# Editing a nanobody against a glutamyl-tRNA amidotransferase

A proline, the last of three in a row, marks a loop between helices on the target, a glutamyl-tRNA amidotransferase sequence from Magnetococcaceae. All structures and binding outcomes here are computed, not measured.

Target: MEMQSRLGEEMKKAMREKDTARLSTLRMLKAAFLNEEKSGKGELTEADGLRIVRSLIKQRVDAAKMMRDGGREESAVKEEAEIEILNDFLPPPMHADEMTALVDQAISATGAQSIKQMGAVMGWLKKNGDERADFGQLSAQVKARLN

Starting nanobody: QVQLVESGGGLVQAGDSLRLSCAASGRTFSINNIGWFRQALGKEREFVAVITGSGRKTYYTDSVKGRFTISRDNAKNTVYLQMNSLKPEDTAVYYCARILSMAGGGISNPGEYDYWGQGTQVTVSS

Modelled complex:
């Protein structure tokens, strides 16, 4: 997987620069990839890597919010710092126009006219969509369009 | 508590340069993705640029590519927007804002940003 090769290069760079916080986060990401390979039936795909990165980010977003809500702002800052390192492994974000176009394509390709056909639209997006947009965001936009 | 404060706005002539600053206050605000938005009179707020907390990745709306540069100095907890070759069309109130997760794919959507500055006016006369 190309992301694992990139991770290895970034870890070497972090070691040379003595960036211990960055190296710690990258080691955690490497461990998450290794654990997934042990649980799975083979080598990770790029899609698997993105799913793992997104999951690690979401966990930290939720934790940081809880920490700030509880007045533990210094702890939240540490979680947010890890998010920043993980964000670097994501593909370029979709522009709003690109996401609208993708949803339009899915609705057009399936012929969907109502929320009852949402399963067909989401099925198309799963098969033909863009990895830069997660399934929850696509679902929300499709719901808004099919009303 | 996270607080963002913009500065560096003003009145300039077309072709001039201007540097905006976005300073984060408080001990608990550091390394985050910071974006710039602008709002011209009578128009909706639009995305200009974003920089990741590490400073490793930057993204720009097409109309400012090659003219604007977003950068950061994490020691000063400050993000900069260097605006070169300014045009009257760049006249707007400029806001900085934080977006925590880049995984959402909506960097141009103001609703994805959780903290906002008060804005600084940039006016470019012809």
């Amino acid at each position: 997987m190309e992301m694992q090769s990139r991770l290895g290069e970034e870890m070497k760079k972090a070691m040379r620069e003595k960036d211990t916080a960055r190296l710690s986060t990258l080691r955690m990401l490497k461990a998450a990839f290794l654990n997934e390979e042990k649980s799975g039936k083979g080598e990770l795909t790029e899609a698997d890597g993105l799913r793992i990165v997104r999951s690690l980010i979401k966990q930290r977003v939720d934790a940081a919010k809880m920490m700030r809500d509880g007045g533990r702002e210094e702890s939240a800052v540490k979680e947010e710092a890890e998010i920043e390192i993980l964000n670097d492994f994501l593909p370029p974000p979709m522009h709003a126009d690109e996401m609208t176009a993708l949803v339009d394509q899915a609705i057009s390709a399936t012929g969907a006219q109502s929320i009852k056909q949402m399963g067909a639209v989401m099925g198309w997006l799963k098969k033909n969509g863009d990895e830069r947009a997660d399934f929850g965001q696509l679902s929300a936009q499709v719901k808004a369009r099919l009303n | 508590q996270v607080q963002l404060v913009e500065s560096g706005g003003g009145l300039v002539q077309a072709g001039d340069s201007l540097r905006l600053s976005c300073a984060a206050s408080g001990r608990t605000f550091s390394i985050n993705n910071i974006g710039w938005f602008r709002q011209a009179l009578g128009k909706e707020r639009e995305f200009v640029a974003v920089i990741t907390g590490s400073g490793r990745k930057t993204y720009y709306t097409d109309s400012v590519k090659g003219r604007f540069t977003i950068s950061r100095d994490n020691a000063k907890n400050t993000v900069y927007l260097q605006m070169n070759s300014l045009k009257p069309e760049d006249t707007a109130v400029y806001y900085c804002a934080r977006i925590l997760s880049m995984a959402g794919g909506g960097i141009s959507n103001p609703g994805e940003y959780d903290y906002w500055g008060q804005g600084t006016q940039v006016t470019v006369s012809s």

Numbering is sequential along each chain and follows no antibody scheme. The proline, target Pro93, initially lies against binder Tyr59 and Ile107. Each mutant is built on and compared with the reference, the best design so far.

## p.Arg56Phe/p.Tyr59Pro/p.Ala103Tyr

The predicted interaction between the target and this mutant suffers. In the reference, CDR2 Arg56 pairs with target Asp88, Tyr59 rests on target Pro92 and Pro93, and CDR3 Ala103 touches target Arg54. The mutant cannot be placed reliably, so its contacts are unknown.

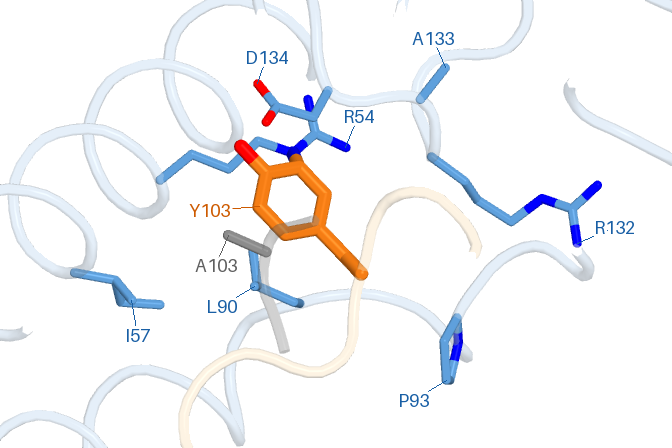
Edit p.Ala103Tyr is shown near target Arg54 and Leu90, with the old side chain gray, the new one orange and target residues blue. The close-ups each come from a single predicted structure, whose polar contacts are dashed; some don't hold up in repeat predictions, and the text doesn't count them.

## p.Thr52His/p.Tyr59Gly

For this mutant, the interface is expected to bind worse. CDR2 Thr52 only grazes target Glu84 and Asp88, while glycine at binder position 59 removes the ring covering the target prolines. That loss may matter, but no dependable binding geometry emerges.

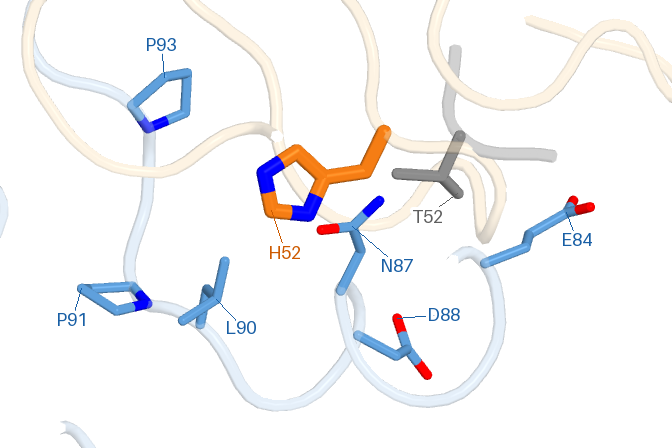
Edit p.Thr52His is shown with target Glu84, Asn87 and Asp88.

## p.Tyr59Phe/p.Arg98Lys

Applied to this binder, these edits are predicted to be detrimental. CDR2 loses a hydroxyl, and lysine replaces the CDR3 arginine that pairs with target Glu80. Both changes are conservative, and the mutant's uncertain placement leaves the decline unexplained.

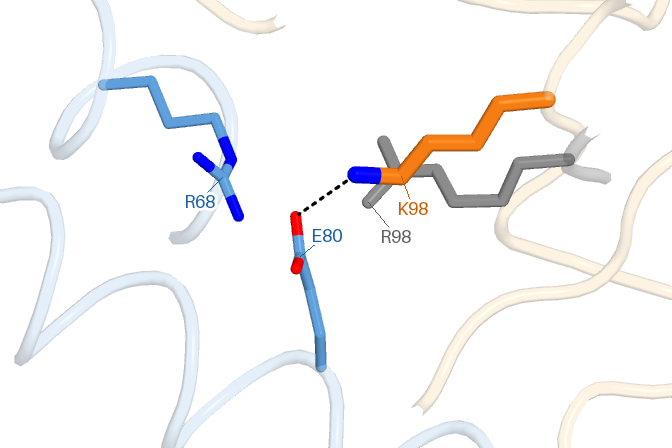
Edit p.Arg98Lys is shown with target Arg68 and Glu80.

## p.Ala103Asp/p.Gly104Ala

If tested, this mutant is expected to come out far ahead of the reference. In CDR3, Asp103 keeps alanine's contact with target Arg54 and adds a salt bridge to it. Ala104 trades glycine's backbone hydrogen bond to target Gln137 for contact with target Pro93 and Arg132. The binder shifts, and its Ser108 gains a hydrogen bond to target Asp134. Charge pairing and the added methyl may both help. Both edits are carried forward.

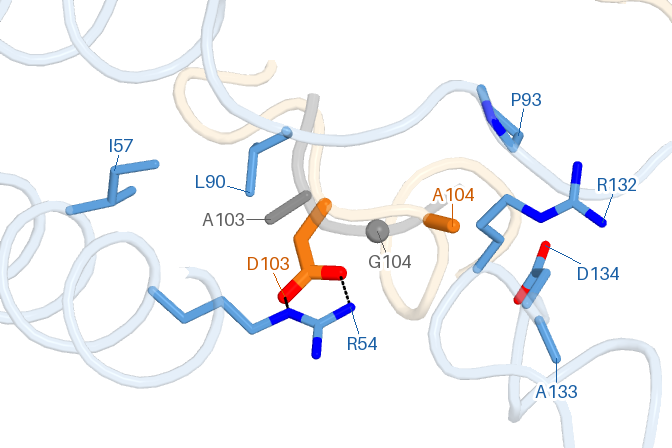
Edits p.Ala103Asp/p.Gly104Ala are shown with target Arg54, Pro93 and Arg132.

## p.Gly105Pro/p.Ser108Tyr

Modelling indicates that this CDR3 pair strengthens the interface. Where Gly105 merely skims the target, Pro105 sits against target Met99 and Gln137. Tyr108 gives up serine's bond to target Asp134, bonds to the backbone of target Met94, and lies along target His95, Ala96 and Met99. Both rings plausibly bury more surface, and proline may stiffen the loop. Both edits join the reference.

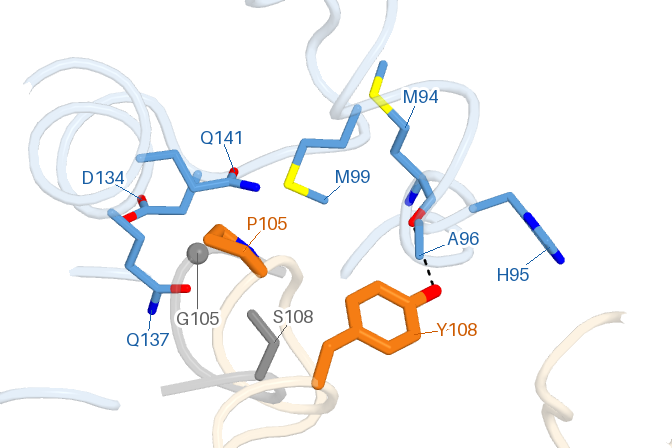
Edits p.Gly105Pro/p.Ser108Tyr are shown with target Met94, Met99 and Gln137.

## p.Ile31Arg/p.Asn32Ala/p.Lys57His

The computed interaction with the target suffers. CDR1 Arg31 forms a salt bridge with target Glu84, where isoleucine has no stable contact. Binder positions 32 and 57 lose faint contacts with target Glu80 and Leu90, respectively. These changes do not explain the decline.

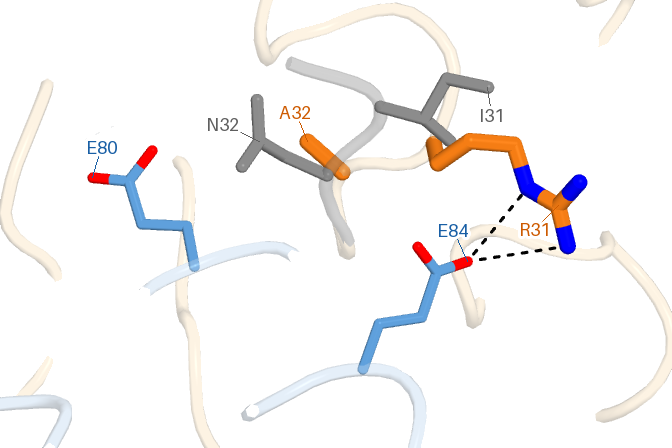
Edits p.Ile31Arg/p.Asn32Ala are shown with target Glu80 and Glu84.

## p.Thr28Ile/p.Pro105Ser

For this mutant, predicted binding is far worse. CDR1 Ile28 lacks threonine's hydrogen bond to target Glu73 and meets target Arg68 instead. CDR3 Ser105 exchanges target Met99 for Asp134, and binder Ala104 loses a backbone bond to that aspartate. Either edit could be responsible.

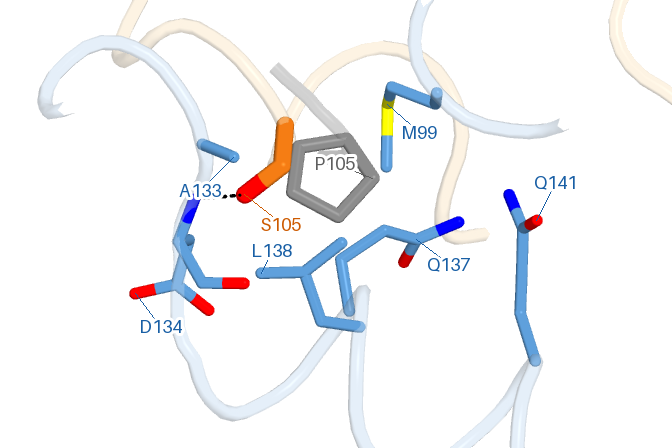
Edit p.Pro105Ser is shown with target Met99, Asp134 and Gln137.

## p.Ile31Arg/p.Thr52Ser/p.Met102Phe

These edits are predicted to benefit binding. Binder Arg31 again pairs with target Glu84, while position 52 has no lasting contact before or after. CDR3 Phe102 keeps the backbone bond to target Asn87 but moves its packing from that residue to target Pro93, a good partner for an aromatic ring. CDR1 also gains contacts with target Arg68, Glu73 and Ala81. No edit is isolated, and all three are carried forward.

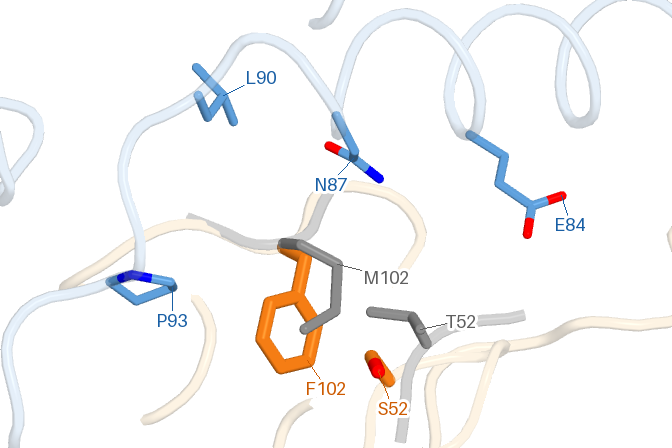
Edits p.Thr52Ser/p.Met102Phe are shown with target Glu84, Asn87 and Pro93.

## p.Ser101Glu/p.Pro105Asp

This mutant is expected to fall far behind the reference. In CDR3, Ser101 brushes target Ile57, Ile83 and Asn87, and Pro105 nestles against target Met99, Gln137, Leu138 and Gln141. Acids probably suit these partly nonpolar surfaces poorly, although no reliable complex is available to show it.

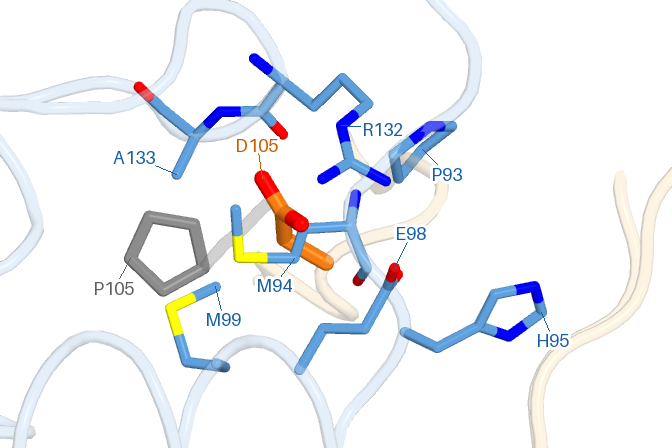
Edit p.Pro105Asp is overlaid on the reference pose, with target Met94, Glu98 and Met99.

## p.Tyr59Phe/p.Asp103Ala

Modelling indicates a greatly weakened interface. CDR2 Phe59 still lies on the target loop but loses tyrosine's hydrogen bond to the backbone of target Pro93. CDR3 Ala103 forfeits the salt bridge to target Arg54 and most contact with target Leu90. Either polar link, or both, may matter.

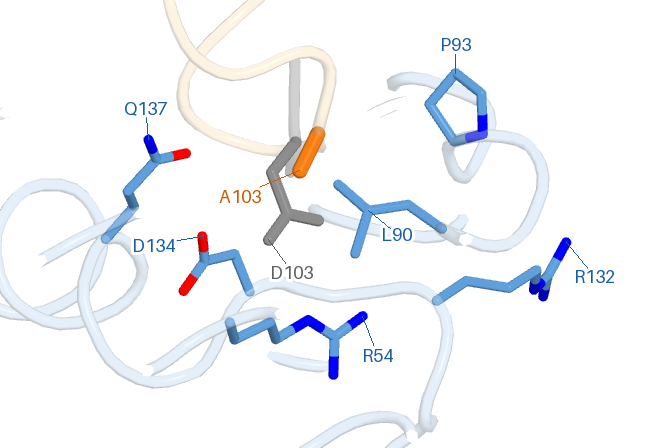
Edit p.Asp103Ala is shown with target Arg54, Leu90 and Asp134.

## p.Leu100Trp/p.Pro105Asn

The predicted interaction suffers severely. CDR3 Leu100 fits against target Val61, Glu80 and Ile83, where tryptophan may be too bulky, and Asn105 replaces the ring beside target Met99 with a polar amide. The mutant's own contacts cannot be assigned with confidence.

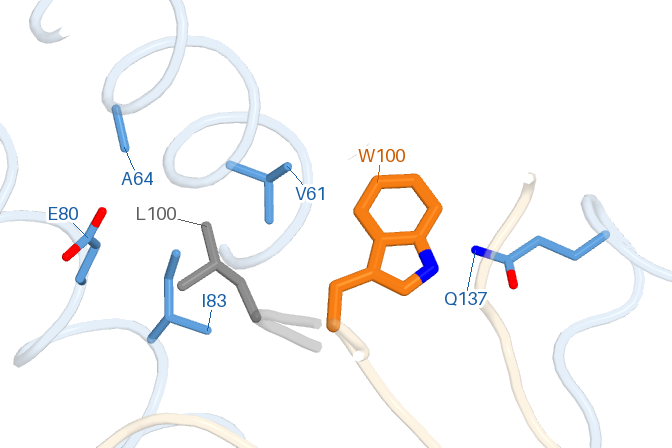
Edit p.Leu100Trp is overlaid on the reference pose, with target Val61, Glu80 and Ile83.

## p.Arg31Asn/p.Arg98Glu

For this mutant, the interface is computed to bind far worse. CDR1 Asn31 loses the salt bridge to target Glu84, and CDR3 Glu98 turns a bridge to target Glu80 into a meeting of like charges. This acidic helix appears to prefer positive partners.

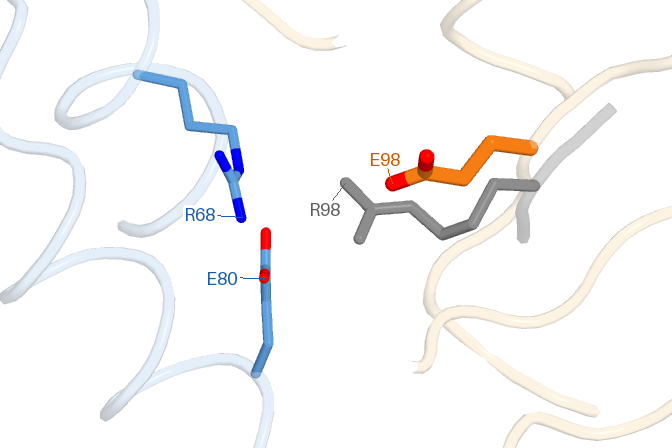
Edit p.Arg98Glu is shown with target Arg68 and Glu80.

## p.Ser101Val/p.Pro105Val

These CDR3 edits are predicted to be detrimental. Val101 firms up serine's marginal contact with target Ile57, and Val105 retains target Met99, Gln137 and Leu138. However, binder Arg31 loses its salt bridge, Tyr59 its hydrogen bond and Leu100 its contact with target Val61. The local packing seems to come at a cost elsewhere.

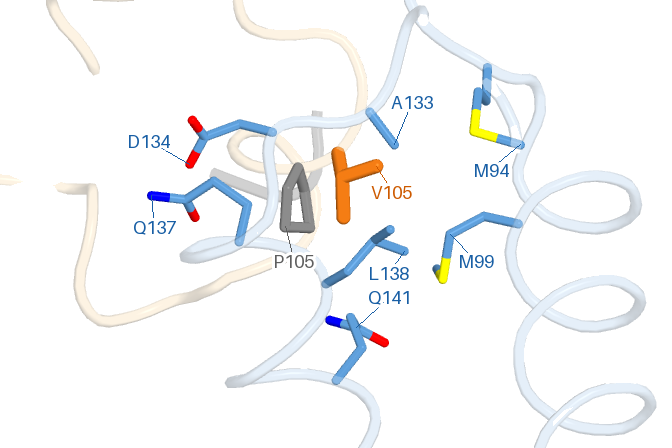
Edit p.Pro105Val is shown with target Met99, Gln137 and Leu138.

## p.Ala104Tyr/p.Tyr108Ser

If tested, this mutant is expected to trail the reference by a wide margin. CDR3 Tyr104 reaches target His95, Ala96 and Met99 but lacks alanine's backbone bond to target Asp134. Binder Ser108 loses tyrosine's packing and its bonds to the backbone of target Met94 and Ala96, and binder Pro105 leaves target Met99. The relocated ring apparently cannot replace these contacts.

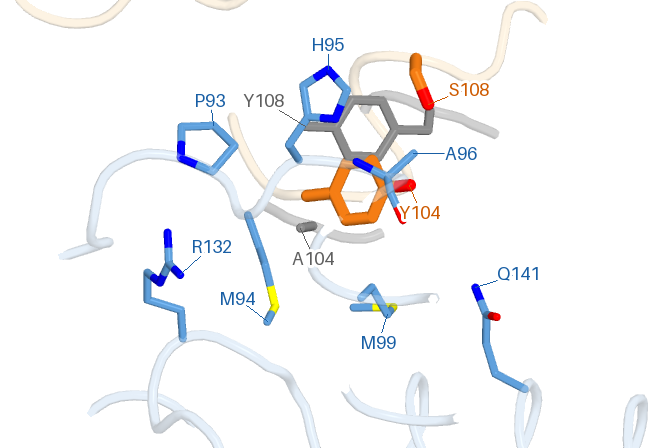
Edits p.Ala104Tyr/p.Tyr108Ser are shown with target Met94, His95 and Ala96.

## p.Arg27Leu/p.Phe102Leu/p.Tyr115Phe

According to the model, these edits weaken the interface. CDR1 Leu27 loses arginine's salt bridge to target Glu74 and its backbone bond to target Arg68. In CDR3, Leu102 lies against target Asn87 instead of Pro93, while Phe115 preserves contact with target Arg68. The first two edits are the likelier causes.

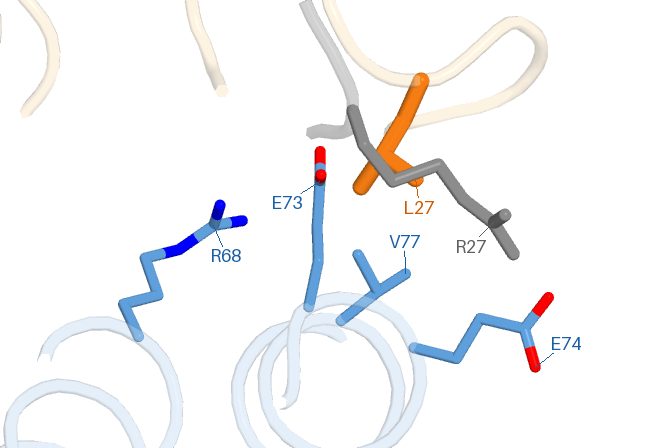
Edit p.Arg27Leu is shown with target Arg68, Glu73 and Glu74.

## p.Leu100Phe/p.Pro105Thr

The modelled interaction suffers greatly. In CDR3, an aromatic ring again replaces the leucine facing target Val61 and Ile83, and a polar residue replaces the proline facing target Met99. Crowding and lost packing are plausible, but the mutant has no trustworthy placement.

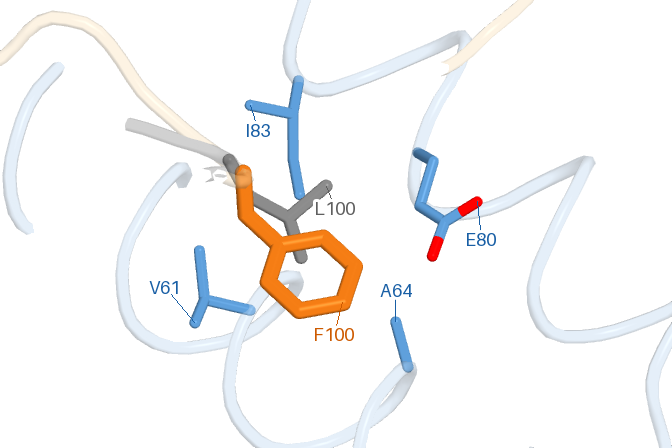
Edit p.Leu100Phe is overlaid on the reference pose, with target Val61, Ala64 and Ile83.

## p.Ile31Arg/p.Thr52Ser/p.Met102Phe/p.Ala103Asp/p.Gly104Ala/p.Gly105Pro/p.Ser108Tyr

The best design overall carries these seven edits. Its interface is confidently modelled, and its predicted binding is far better than that of the starting nanobody.

Final nanobody: QVQLVESGGGLVQAGDSLRLSCAASGRTFSRNNIGWFRQALGKEREFVAVISGSGRKTYYTDSVKGRFTISRDNAKNTVYLQMNSLKPEDTAVYYCARILSFDAPGIYNPGEYDYWGQGTQVTVSS

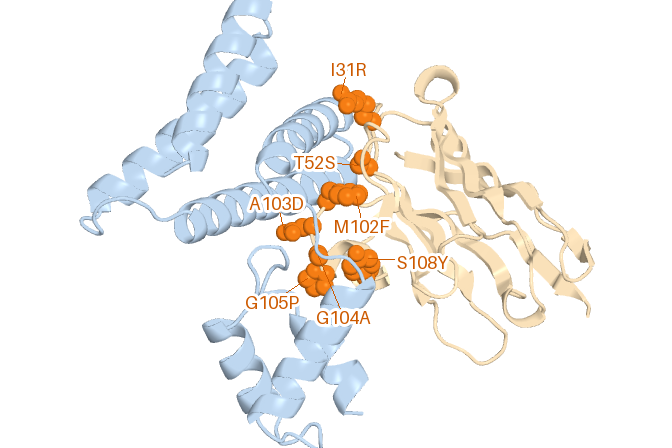
The final complex shows the target in pale blue, the binder in pale orange and the changed side chains as orange spheres.

The predictions favor a CDR3 that packs around target Pro93 and the neighboring helices. It offers a mid-sized aliphatic Leu100, an aromatic Phe102, a small Ala104, a rigid Pro105, a nonpolar Ile107 and a Tyr108 that bonds to the target backbone, as CDR2 Tyr59 also does. Complementary charges surround this core: binder Asp103 meets target Arg54, and binder Arg27, Arg31 and Arg98 meet target Glu74, Glu84 and Glu80, respectively.

Because the edits come in groups, preferences at single positions remain inferences. The predictions disfavor aromatic bulk at binder positions 100 and 104, replacement of Pro105 (especially by polar residues), loss of the tyrosines at 59 and 108, and removal or reversal of the paired charges.